A methionine set in a helix, with leucine and isoleucine close by, gives this site its greasy character, and glycine-bearing loops flank it. The target is an RsaL-like HTH domain-containing protein from Pseudomonadota, and the binder is a nanobody, numbered sequentially along its chain. All structures and outcomes here come from computational prediction and assessment of the interface, not from measurement.

Target sequence: MSKLPAPGKKQPKPSLGNIKAVRLARGENQMQFWSRLGVTQSGGSRYEAGRGIPQPTGILAMLYLTGAIDDAALAKAKKAAKA

Starting nanobody: QVQLQESGGGLVQAGDSLRLSCAASGRTSSSIPLGWFRQAPGKEREFVAASLSSGLITDSVKGRFTISRNNAKNTVYLQMNSLKPEDTAVYYCVAFVFDLGSDGSVKDATAYWGQGTQVTVSS

Folding the sequences together gives this model.
Amino acid sequence: MSKLPAPGKKQPKPSLGNIKAVRLARGENQMQFWSRLGVTQSGGSRYEAGRGIPQPTGILAMLYLTGAIDDAALAKAKKAAKA
Amino acid sequence: QVQLQESGGGLVQAGDSLRLSCAASGRTSSSIPLGWFRQAPGKEREFVAASLSSGLITDSVKGRFTISRNNAKNTVYLQMNSLKPEDTAVYYCVAFVFDLGSDGSVKDATAYWGQGTQVTVSS
């Protein structure tokens, strides 16, 4: 479970508009960050360079970054998708 | 820019019901997803429910809590039935605002949070 700052409009918030900054603030490389979302490193690099993020990917990222789903839920879903 | 106003929290006894409301204001699209998280003392914030294209609700409250929405008022409701002491928490409204390009891709997405409303359930 990741910890988010106390809620409020002026606090750091998850955002996809500068997702590279979000990744760097987490201390993660592109493979670490993007692979959990089912995105290749090269795909993630393109998104960070400004390529539009597909809506399913954007929704999944927001659910994860806000804490609606966690690493365990993502890992379970990825395993199920391969079955 | 989105502002969220929660209401409806309070002190109740186990088994009681409460209905939380969250009104979103500001210049947003009419389809802005709204939802609820909660944070109990000493615990991490956890997801409760969201009104996306359909209702999404966490397993621990499924069957007891229901999420609904009035799009004309841009307001989401959390109906909480059969409340238990473990439901005691500050309940936060959240709005997910997506900025889409002309090709339908996501150019930006941001979560906006309310100030929270306290729900306390005594045994």

At the start, the binder's CDR3 lies across target Ile59 and Met62 and forms backbone hydrogen bonds with target Leu16, Ile53 and Gln55. Framework residues, including Phe37, Phe47 and Trp113, cover the target from Thr66 to Ala68. Each round modifies the best design so far, which is replaced only when a variant ranks better.

Round 1 makes F98Y/A109T in CDR3 and ranks far worse. Binder Phe98 originally rests against target Ile59 and Met62, and Ala109 against Leu16 and Met62. Both substitutions bring hydroxyls to a nonpolar patch, a plausible cost, but the variant has no reliable pose to confirm it.

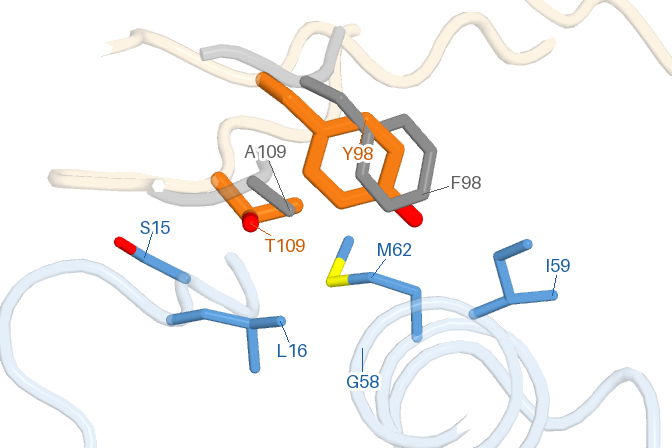
F98Y/A109T laid onto the earlier pose near target Leu16, Ile59 and Met62, with old side chains gray, new ones orange and target residues blue. Here and below, any dashes link polar atoms that lie close in one sampled model; only those that persist from model to model count as bonds in the text.

Round 2, L100H/K107S, is predicted to bind worse. Binder Leu100 lies against target Gln55, while Lys107 only grazes Leu16 and Gly17. The variant cannot be placed with confidence, so the cause stays open.

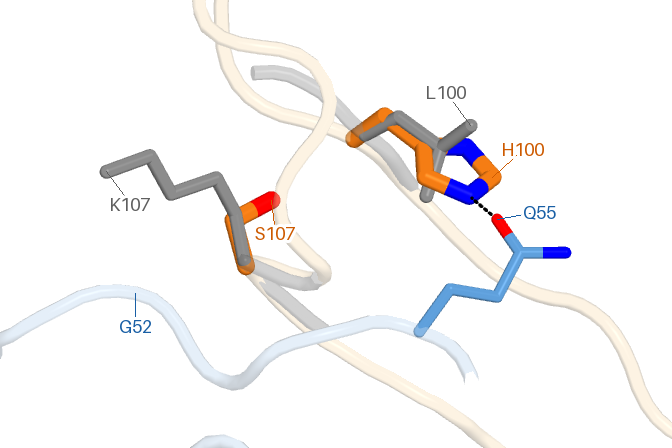
L100H/K107S with target Gly52 and Gln55.

With V106L/T110S in round 3, predicted binding is much weaker. Binder Val106 pairs its backbone with target Ile53 and touches Gln55, and Thr110 meets Lys13. Both substitutions remove beta branching, which suits extended backbone, though without a dependable pose that explanation is tentative.

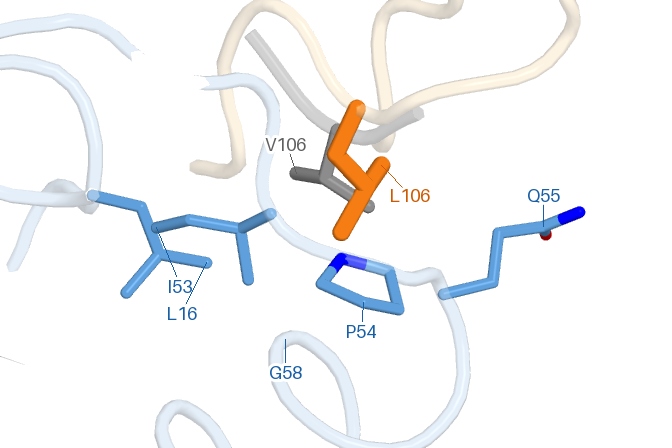
V106L beside target Ile53, Gln55 and Gly58.

Round 4 tries F98Y/A109V, which ranks far worse. Again no trustworthy pose emerges. Valine lacks threonine's hydroxyl, so polarity at binder position 109 cannot explain both this result and round 1. The shared Tyr98, or extra bulk at 109, could.

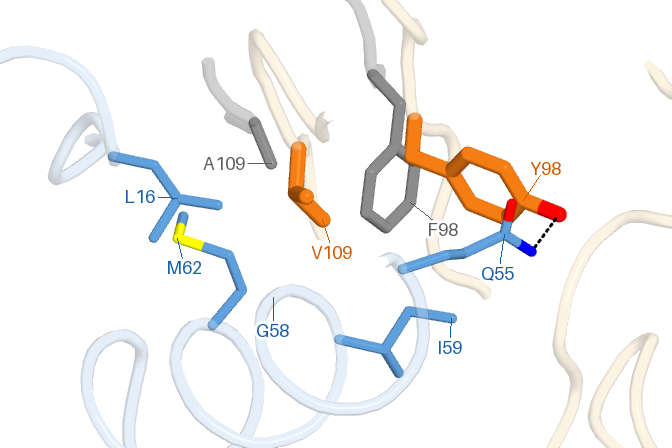
F98Y/A109V near target Leu16, Ile59 and Met62.

V106I/A109G, in round 5, ranks better and becomes the best design so far. Binder Ile106 keeps the backbone pairing with target Ile53 and extends to Gly58, a helix position with no side chain in the way. Gly109 gives up alanine's nonpolar contacts but retains the backbone bond to target Leu16, which binder Phe98 now touches. The nonpolar groups may fit together more snugly, outweighing the loss of binder Leu100's contact with Gln55 and Asp108's hydrogen bond to Ser15. Neither substitution is tested alone.

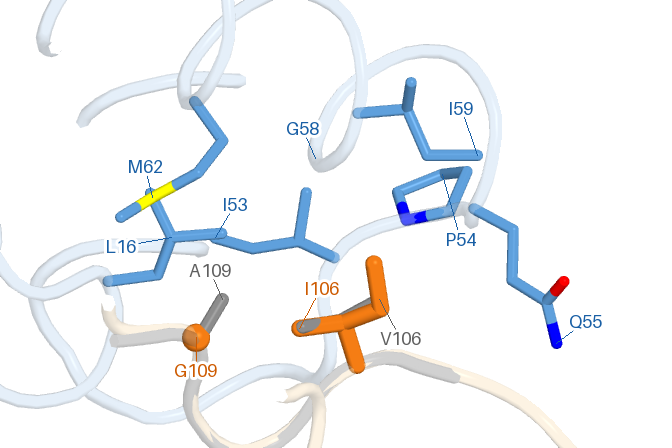
V106I/A109G among target Leu16, Ile53, Gly58 and Met62.

Round 6 introduces L100E/S105Y and is predicted to be very harmful. Yet binder Glu100 gains a hydrogen bond to target Gln55, and Tyr105 spreads from Gly52 onto Ile53 and Pro54. These contacts do not explain the decline, although taking a carboxylate out of water may cost more than its bond returns.

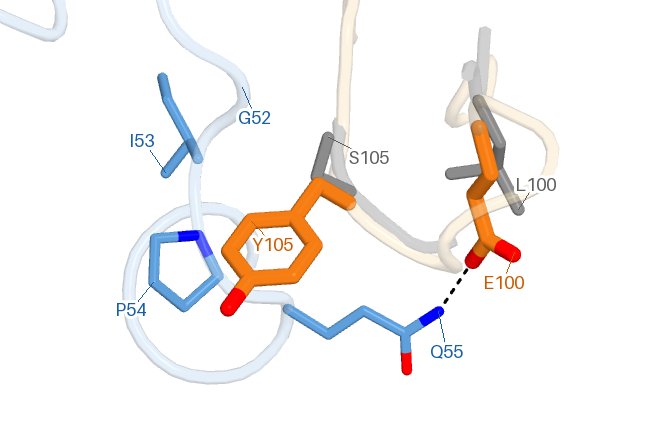
L100E/S105Y against the target stretch from Gly52 to Gln55.

In round 7, G104A/D108E ranks far worse. Binder Ala104 preserves the backbone bond to target Gln55, but Glu108 loses aspartate's hydrogen bond to the Gly17 backbone and only brushes that residue. The longer acid may overshoot, and alanine may also restrict the loop.

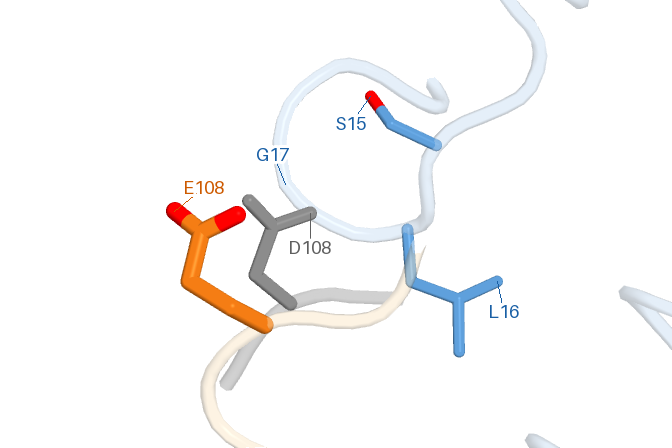
D108E beside target Ser15, Leu16 and Gly17.

Predicted binding is stronger with F96W in round 8, and the substitution is carried forward. Binder Phe96, at the base of CDR3, contacts target Leu63 and Thr66. Tryptophan keeps Leu63, reaches Met62 and hydrogen-bonds to Thr66. Its broad ring and NH group appear well matched to a greasy helix face that ends in a hydroxyl.

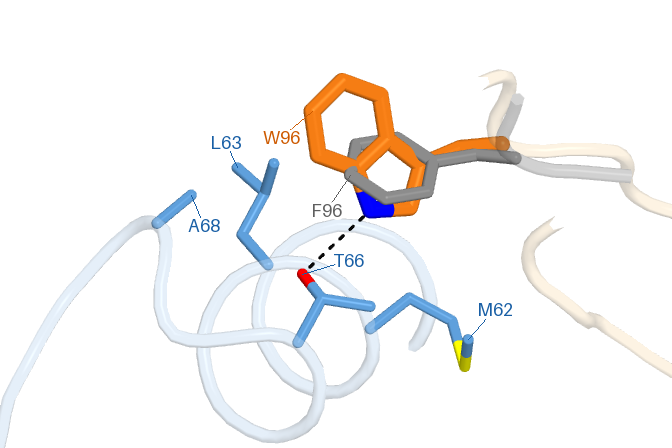
F96W with target Met62, Leu63, Thr66 and Ala68.

Round 9 brings I106F/K107Q, predicted to bind far worse. Binder Ile106 fits against target Ile53, Gln55 and Gly58, with Lys107 next to Gly52. The variant's placement is uncertain, but a rigid ring may be too large for the space isoleucine fills.

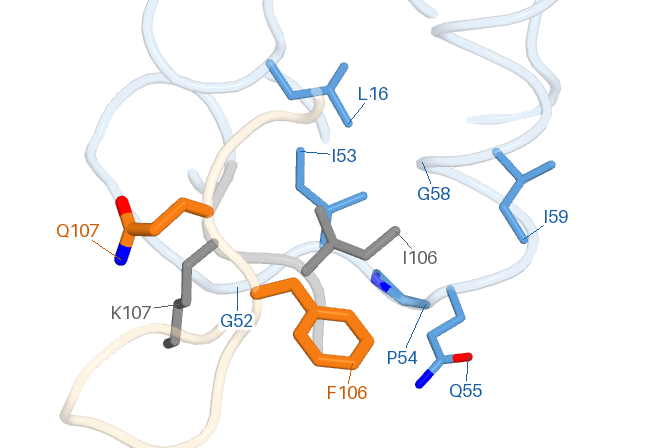
I106F/K107Q laid onto the earlier pose near target Gly52, Ile53, Gln55 and Gly58.

For G104L/D108I, round 10, the ranking is far worse. No convincing pose is found. Isoleucine cannot reproduce the side-chain bond from binder Asp108 to target Gly17, and leucine adds bulk where binder Gly104 meets Gln55, so either could be responsible.

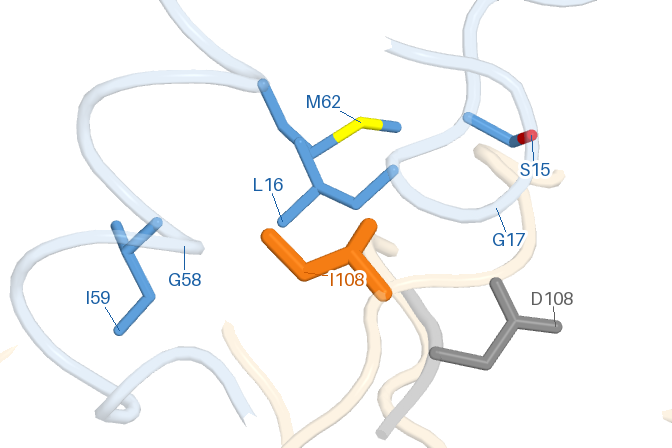
D108I near target Ser15, Leu16 and Gly17.

Round 11 combines L100Y/A111L, and predicted binding is far weaker. Binder Tyr100 touches target Gln55 as leucine does, and Leu111 makes firmer contact with Thr66 than alanine. However, binder Phe37 loses target Gly67 and Ala68, and Trp113 loses Thr66. The added bulk may wedge the framework away.

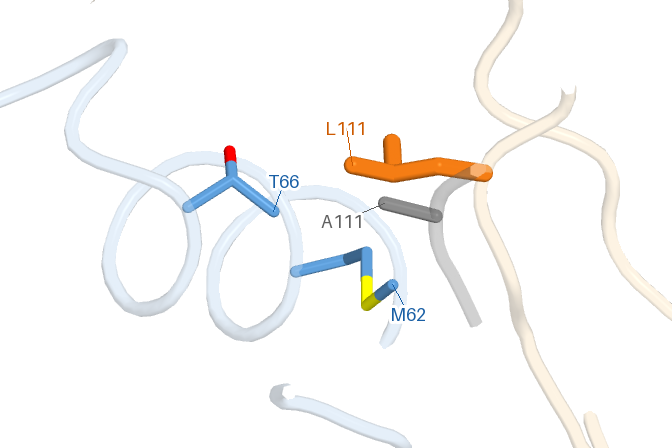
A111L with target Met62 and Thr66.

P33V/G101Y ranks better in round 12 and is kept. Binder position 33, in CDR1, has no consistent target contact before or after. Gly101 has none either, but Tyr101 hydrogen-bonds to the backbone of target Gly50 and lies against Gly52, while binder Trp96 gains Ala68. Glycines leave their backbone accessible to a flat ring, making tyrosine the likelier contributor, though Val33 could help indirectly.

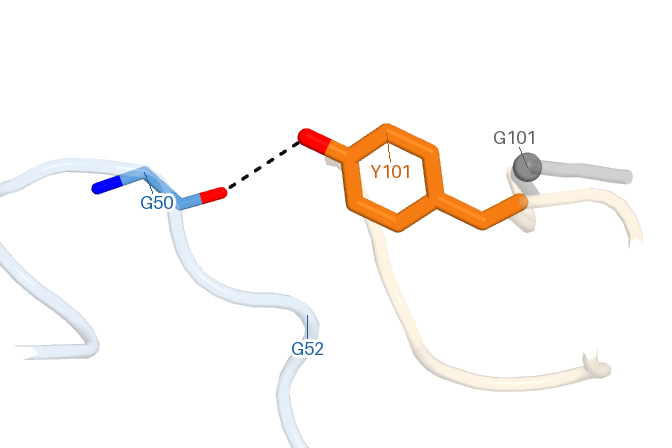
G101Y beside target Gly50 and Gly52.

Round 13 tests G104I alone, and it ranks far worse. A backbone bond to target Gln55 survives, and binder Asp103 adds another, but Tyr101 loses its bond to Gly50 and Ser105 leaves Gly52. This suggests that glycine allows a loop shape the neighbors depend on, consistent with the paired variants carrying alanine or leucine here.

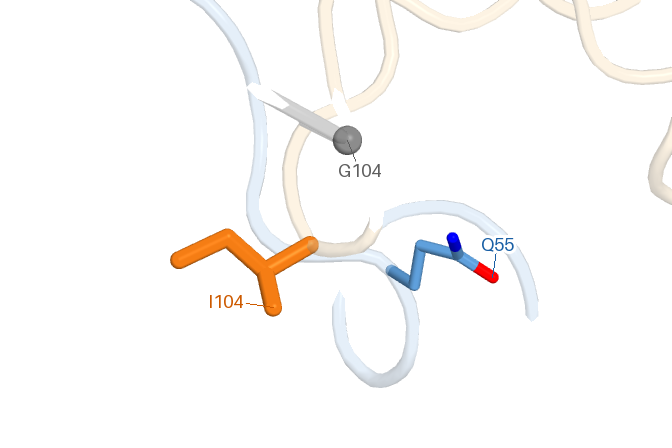
G104I next to target Gln55.

In round 14, D108G/G109F is predicted to bind much worse. Binder Phe109 keeps the backbone bond to target Leu16 and gains nonpolar contact with it, Ala61, Met62 and Leu65. Meanwhile Gly108 lets go of target Gly17, and binder Trp96, Phe98 and Trp113 lose Ala68, Leu16 and Thr66 respectively. The new ring seems to displace established contacts, though the missing aspartate may share the blame.

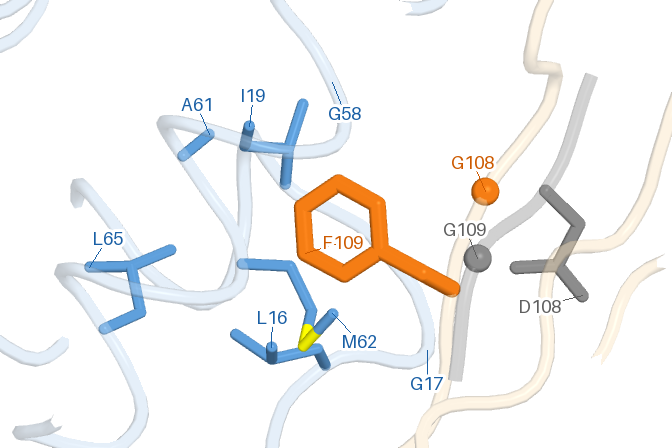
D108G/G109F among target Leu16, Gly17, Ala61, Met62 and Leu65.

D108L by itself, in round 15, ranks worse. Binder Leu108 only skims target Leu16 and Gly17 and cannot hydrogen-bond through its side chain. Binder Ile106 picks up Leu16, which apparently does not compensate.

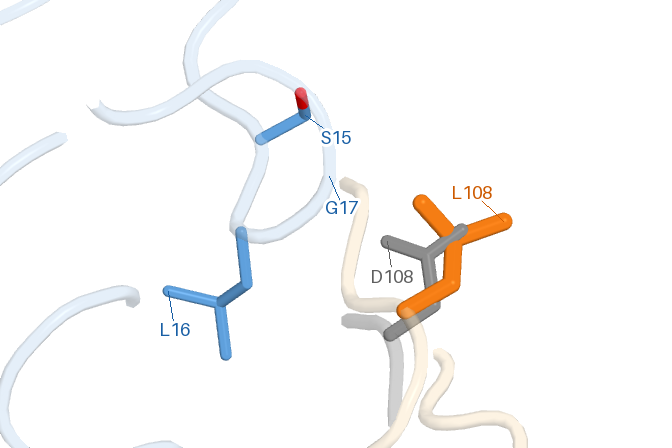
D108L near target Ser15, Leu16 and Gly17.

Round 16 makes D108N, which is predicted to be harmless but ranks about the same, so aspartate stays. Binder Asn108 retains the hydrogen bond to the target Gly17 backbone. Set beside leucine and glutamate, this suggests that a short polar side chain matters more than charge.

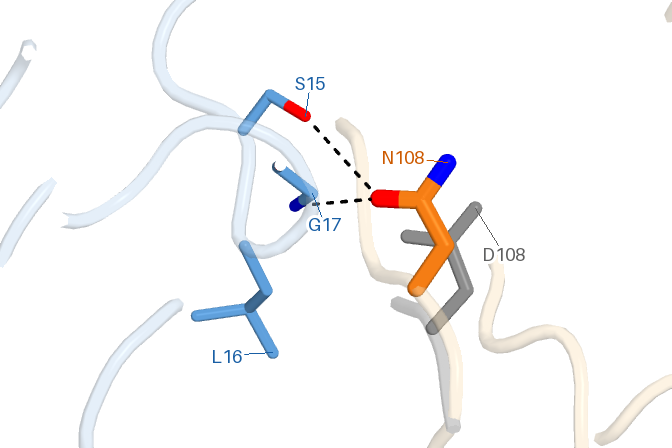
D108N with target Ser15, Leu16 and Gly17.

The best design overall comes from round 12 and carries P33V/F96W/G101Y/V106I/A109G. It ranks far better than the start, and its interface is predicted with confidence.

Final nanobody: QVQLQESGGGLVQAGDSLRLSCAASGRTSSSIVLGWFRQAPGKEREFVAASLSSGLITDSVKGRFTISRNNAKNTVYLQMNSLKPEDTAVYYCVAWVFDLYSDGSIKDGTAYWGQGTQVTVSS

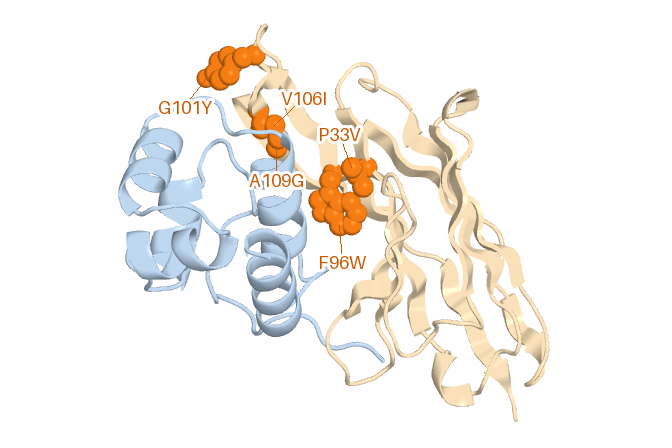
The final complex, with the target pale blue, the binder pale orange and side chains that differ from the start shown as orange spheres.

The predictions favor a binder that covers the target's helix with well-fitted nonpolar side chains and hydrogen-bonds to the backbone of its loops. Tryptophan at binder position 96 suits target Met62, Leu63 and Thr66. Phenylalanine at 98 spans Leu16, Ile59 and Met62, and isoleucine at 106 fits near Gly58 while its backbone pairs with Ile53. Around these, the favored design has tyrosine at 101 for target Gly50 and Gly52, aspartate or asparagine at 108 for Gly17, and glycines at 104 and 109 with backbone bonds to Gln55 and Leu16. Framework Phe37, Phe47 and Trp113 should stay seated on the target from Thr66 to Ala68.

The clearest things to avoid are bulk at binder position 104 and a nonpolar side chain at 108. Tyrosine at 98, leucine or phenylalanine at 106, glutamate at 108 and larger residues at 109 or 111 are also suspect, though they appear only in paired substitutions. Extra contact alone does not ensure stronger predicted binding, particularly when it comes at the expense of contacts nearby.